# Nanobody design against a bacterial Tox-HNH-HHH domain-containing protein

Target sequence: MGNRFYDKEYKGRDIEFKSDNFSNGPRSKESLDRMNRQIDKDALGKEAGTANPHWHFEHDPTKADEMKPILDKLKENNIPWTWGKDAPSF

Starting nanobody, numbered sequentially: QVQLVESGGGLVQAGGSLRLSCAASGSIFNLNIMGWYRQAPGKQRELVAAISSTGLTVYADSVKGRFTLSRDNAKNTVYLQMNSLKPEDTAVYYCNVKGGDRYWGQGTQVTVSS

All structures here are computed, so every effect on binding is a prediction, not a measurement.

## CDR2 and CDR1 near the target's D40 and L44

Q: The binder's I51, in CDR2, only grazes the target's L44. What does I51->V do?

A: It ranks about level with the starting design, which remains the incumbent, the best design so far. Valine grazes L44 too, so the missing carbon probably contributes little.

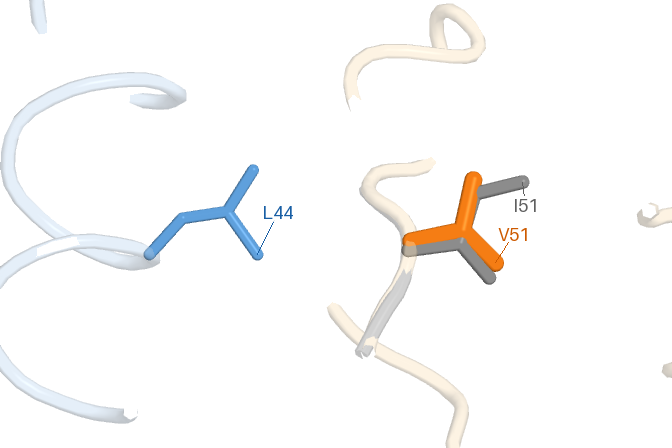
I51->V beside target L44, with the old side chain gray, the new one orange and target residues blue. Only one of the repeated predictions is pictured each time, with dashes for its possible hydrogen bonds; the discussion ignores those that don't recur across predictions.

Q: Next door, the binder's S52 hydrogen-bonds to target D40 and packs against D40 and L44. How does S52->N fare?

A: This is a large predicted loss. The model finds no reliable bound arrangement, leaving no contacts to interpret. Asparagine can donate hydrogen bonds, but its amide may not suit the geometry here.

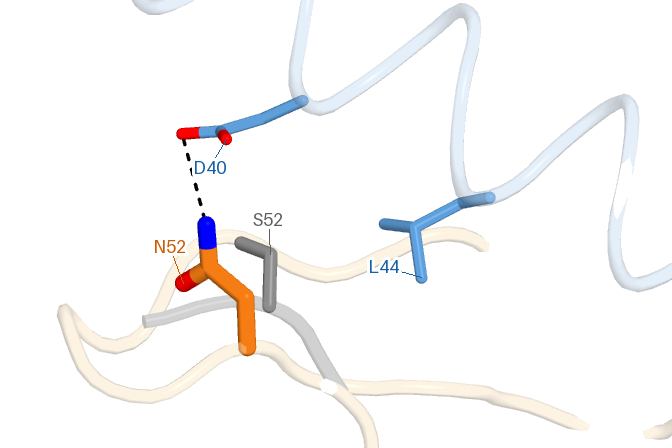
S52->N with target D40 and L44.

Q: In CDR1, the binder's I33 rests against target A43, L44 and E47. What follows from I33->R?

A: The variant ranks far worse and cannot be placed with confidence. Arginine could in principle pair with E47, but a long, charged side chain probably fits poorly against nonpolar A43 and L44.

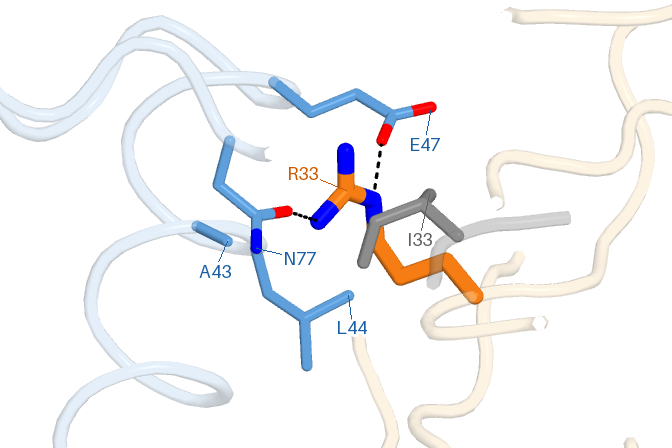
I33->R with target A43, L44, E47 and N77.

Q: Back at the binder's S52, with its hydrogen bond to target D40, what about S52->W?

A: A large predicted loss results, with no dependable complex. The rigid indole ring may be too bulky to sit against the helix carrying D40 and L44.

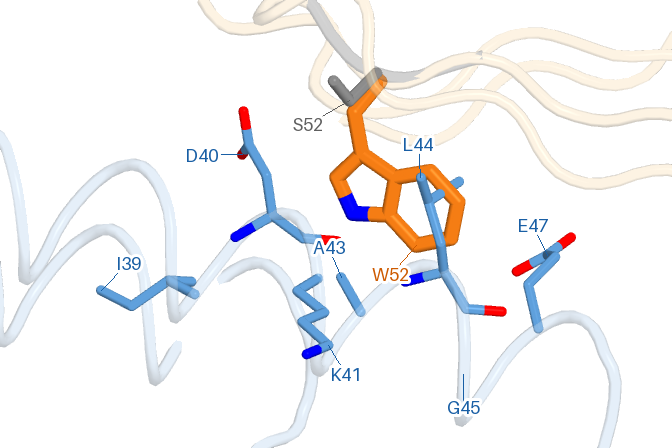
S52->W laid onto the earlier design's pose, with target residues including D40, A43 and L44.

Q: S52->E puts a carboxylate where the binder's serine bonds to target D40. What happens?

A: The ranking is essentially unchanged, and the incumbent stays. Glutamate brings like charge close to D40, yet packs against target D40, K41 and L44. The binder's T54 loses its bond to D40, while its N32 gains bonds to target D40 and N77. These shifts may offset one another, and they show that size alone cannot explain position 52.

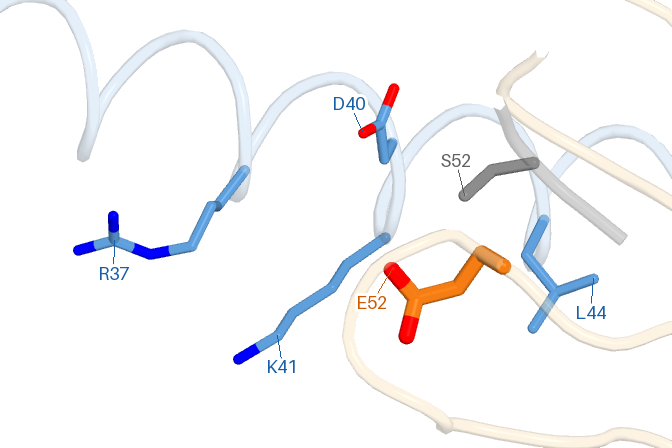
S52->E with target R37, D40, K41 and L44.

Q: The binder's N32 bonds to target E76 and touches N77, while its L56 lies against target D40, K41 and L44. How does N32->K + L56->V rank?

A: It ranks far worse, and its binding mode is uncertain. Lysine may disturb the polar contacts, or valine may be too short to cover L44. This step cannot separate the two.

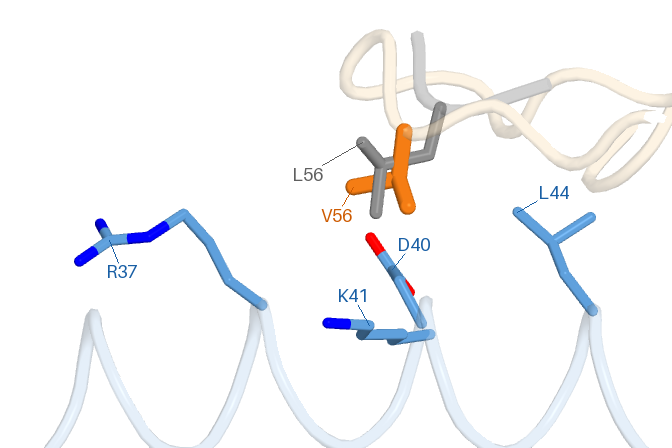
L56->V with target R37, D40, K41 and L44.

Q: S52->A removes the hydroxyl that bonds to target D40. What is the result?

A: A predicted gain makes this the new incumbent. Alanine still packs against D40 and L44. The binder's N32 now bonds to target D40 and N77, and its G100 forms a backbone-to-backbone hydrogen bond with target E76. The serine bond is evidently dispensable, and a compact methyl group may let neighbouring loops settle better.

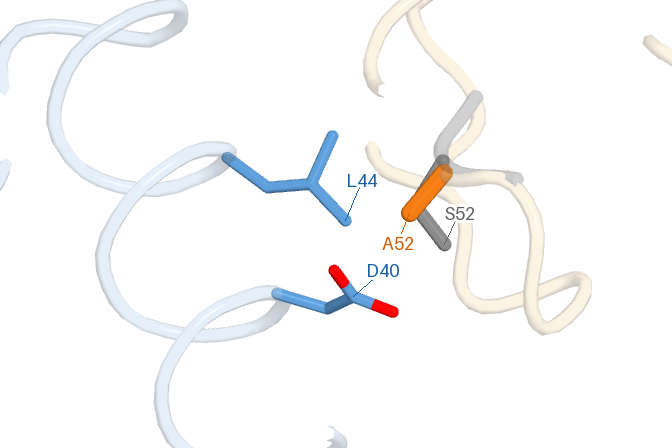
S52->A with target D40 and L44.

Q: The binder's A52 now touches target D40 and L44, and its T57 just brushes L44. What does A52->P + T57->S bring?

A: It brings a large predicted loss and no trustworthy placement. Proline restricts the backbone and removes an amide hydrogen, which could distort CDR2, though T57->S may also contribute.

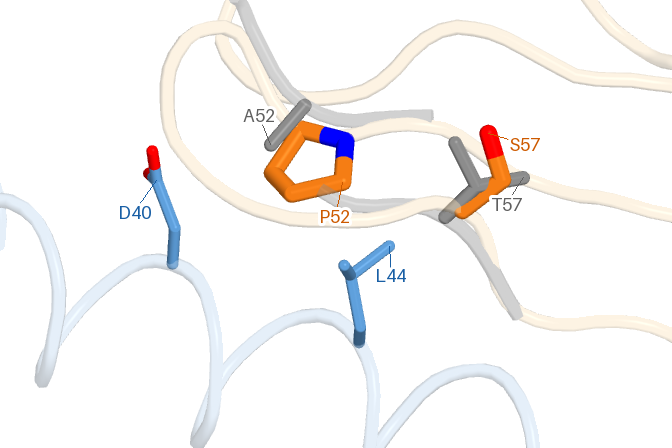
A52->P + T57->S laid onto the earlier design's pose, with target D40 and L44.

## The three loops and framework, from target D40 to N78

Q: The binder's N32 bonds to target D40 and N77, its A50 skims target L44, its T54 bonds to D40, and its G100 pairs with the backbone of target E76. What comes of N32->Y + A50->I + T54->H + G100->N?

A: The combination ranks far worse, without a convincing bound structure. All four side chains grow and three hydrogen-bonding positions change. Crowding or broken bonds are plausible, but no single mutation can be blamed.

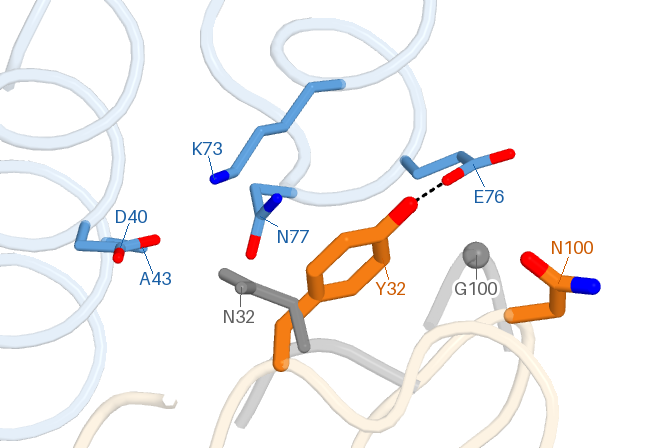
N32->Y + G100->N with target D40, A43, K73, E76 and N77.

Q: In CDR3, the binder's R102 forms a salt bridge with target E47. What is the effect of R102->L?

A: The predicted loss is large, and the model no longer settles on a complex. Leucine cannot pair with a carboxylate, so this lone mutation suggests that the salt bridge is an anchor.

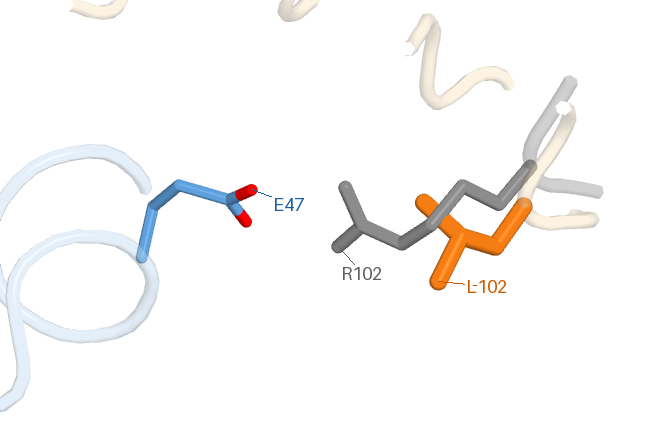
R102->L with target E47.

Q: The binder's N30 bonds to target E76 and its N32 to target D40 and N77. Its L56 touches target D40, K41 and L44, and its V58 touches L44. Where does N30->G + N32->Q + L56->I + V58->Y land?

A: It ranks better, and all four mutations join the incumbent. G30 hardly reaches E76, but Q32 bonds to target K73 and N77 and packs against E76 and N77. I56 lies against target R37, K41 and L44, while Y58 covers target L44 and A48. The binder's S53 gains bonds to D40, and its L47 contacts target E47. Glutamine's reach and tyrosine's broad ring may both help, but the credit belongs to the set.

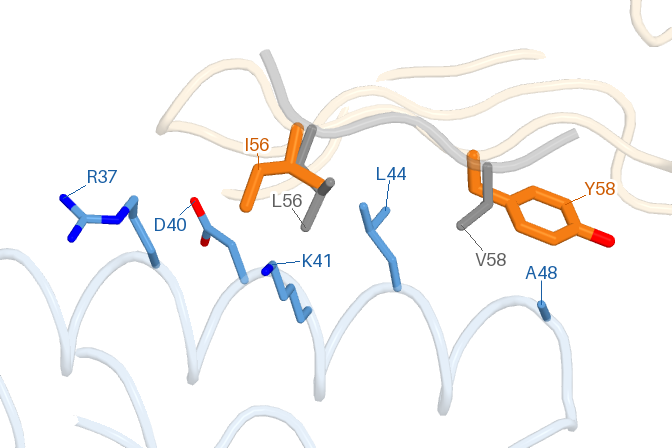
L56->I + V58->Y with target R37, D40, K41, L44 and A48.

Q: The incumbent's I33 packs against target A43 and L44. How does the isomer swap I33->L compare?

A: It ranks about the same and is not kept. Leucine holds both contacts and adds target E47, but the binder's S53 loses its backbone bond to target D40 and its Y58 leaves L44. Either aliphatic shape seems to suit this patch.

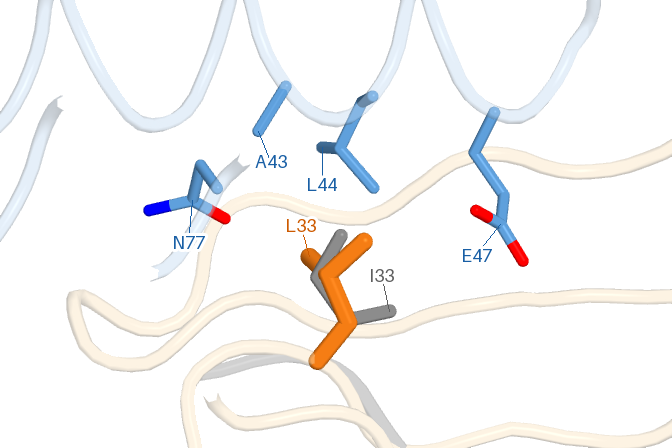
I33->L with target A43, L44, E47 and N77.

Q: The binder's Y58 covers target L44 and A48, and its G100 bonds to the backbone of target E76. What does Y58->L + G100->L yield?

A: The pair gives a large predicted loss, with no credible docking. Leucine at 58 may cover the patch less well, or leucine at 100 may unsettle CDR3. Neither is tested alone.

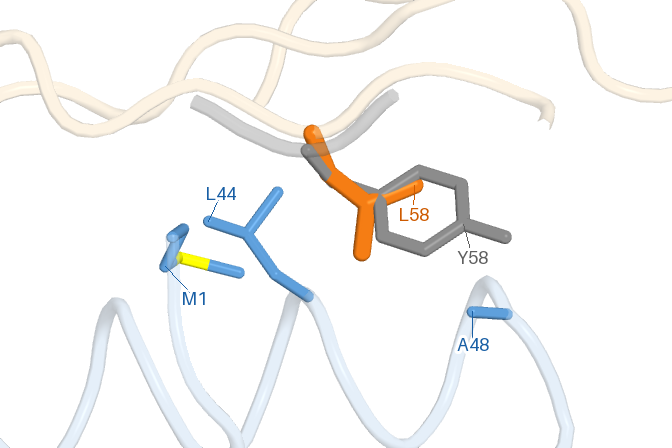
Y58->L with target M1, L44 and A48.

Q: The binder's I33 touches target A43 and L44, and its A50 skims L44. Its K98 bonds to target N78 and the E76 backbone, and its R102 pairs with target E47. What about I33->V + A50->L + K98->N + R102->S?

A: This ranks far worse. V33, L50 and N98 all contact E47, but S102 has no lasting partner, and the bonds from position 98 to E76 and N78 disappear. The binder's Q32 also loses its bonds to target K73 and N77, although its L31 and V33 now bond to N77 through their backbones. Losing the salt bridge is a likely contributor, consistent with R102->L.

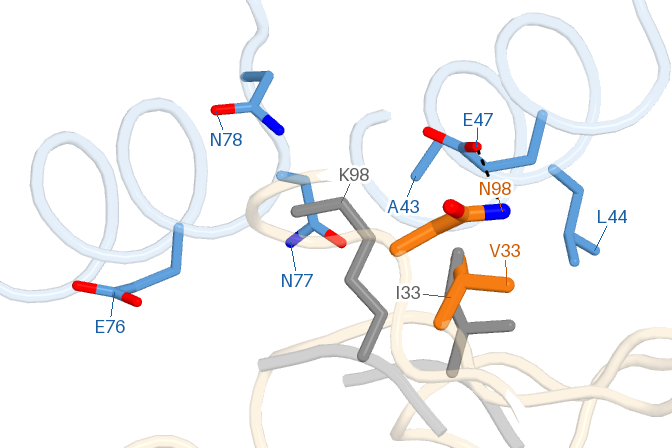
I33->V + K98->N with target A43, L44, E47, E76, N77 and N78.

## CDR3 and CDR1 near the target's E76

Q: The binder's G99 lightly touches target E76, and its G100 bonds to that residue's backbone. How does G99->A + G100->D turn out?

A: The outcome is a large predicted loss. Neither new residue keeps a stable target contact. The binder's Q32 again loses target K73 and N77, while its L31 picks up E76 and N77. Aspartate may be repelled by E76, or the loop may need glycine's flexibility at 99.

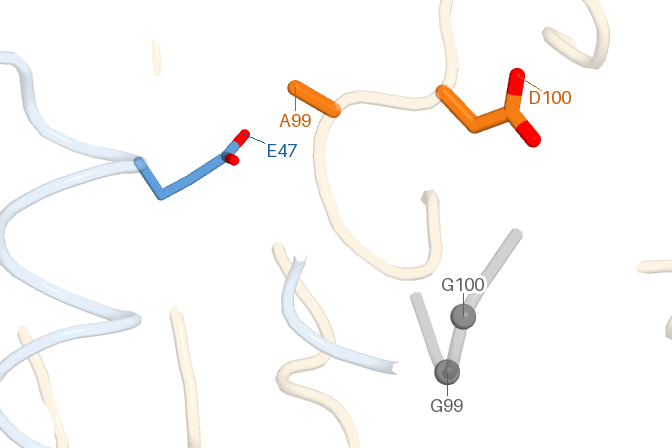
G99->A + G100->D with target E47, the old binder laid onto the new pose.

Q: The binder's F29 has no persistent target contact, while its G100 pairs with the backbone of target E76. What does F29->S + G100->Y do?

A: The step is a predicted gain and becomes the incumbent. Y100 keeps the backbone bond and adds packing against target K75, although the binder's K98 loses its bond to E76. An aromatic ring can lie along a lysine's hydrocarbon stem, which may explain the gain. S29 makes no steady contact either, but an indirect effect remains possible.

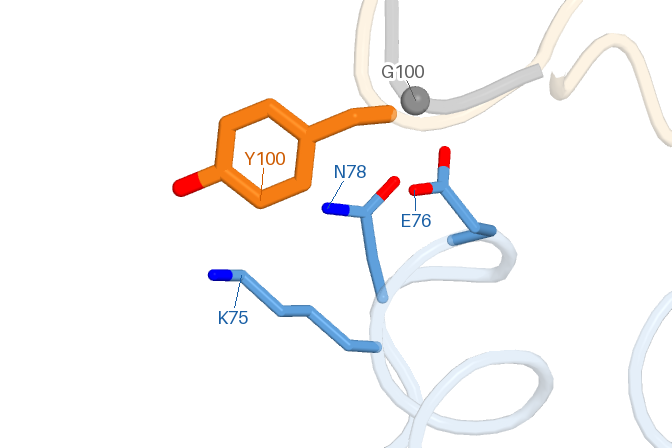
G100->Y with target K75, E76 and N78.

## The whole interface

The best design overall carries F29->S + N30->G + N32->Q + S52->A + L56->I + V58->Y + G100->Y. It ranks far better than the start, and its interface is predicted with confidence.

Final sequence: QVQLVESGGGLVQAGGSLRLSCAASGSISGLQIMGWYRQAPGKQRELVAAIASTGITYYADSVKGRFTLSRDNAKNTVYLQMNSLKPEDTAVYYCNVKGYDRYWGQGTQVTVSS

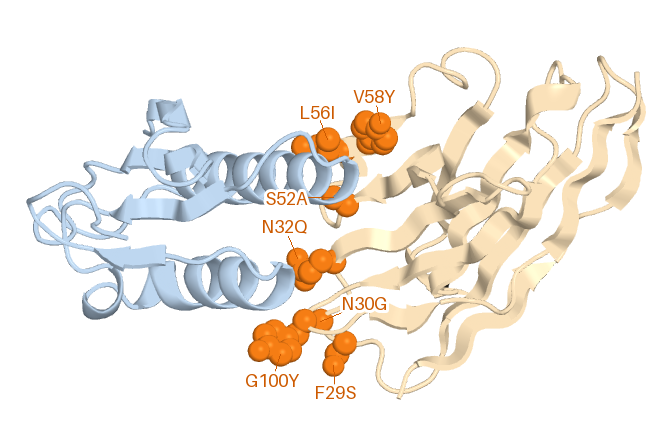
The final complex, with the target pale blue, the binder pale orange and side chains that differ from the start as orange spheres.

The predictions favor nonpolar cover over the target's A43, L44 and A48. On the binder, that means isoleucine or leucine at 33, a compact alanine at 52, and I56 and Y58 alongside the framework's L47.

Around that patch, they favor polar partners. The binder's S53 and T54 hydrogen-bond to target D40, while its Y37 and positively charged R102 hold target E47. Further along, the binder's Q32 bonds to target K73 and N77, its K98 bonds to target N78, and its Y100 meets target K75 and the E76 backbone. Support for Q32, I56, Y58 and Y100 comes only from combined mutations.

The clearest things to avoid, by these predictions, are arginine at binder position 33, asparagine or tryptophan at 52, and giving up the R102 salt bridge. Proline at 52 and asparagine, leucine or aspartate at 100 also warrant caution, though each appears only alongside other mutations.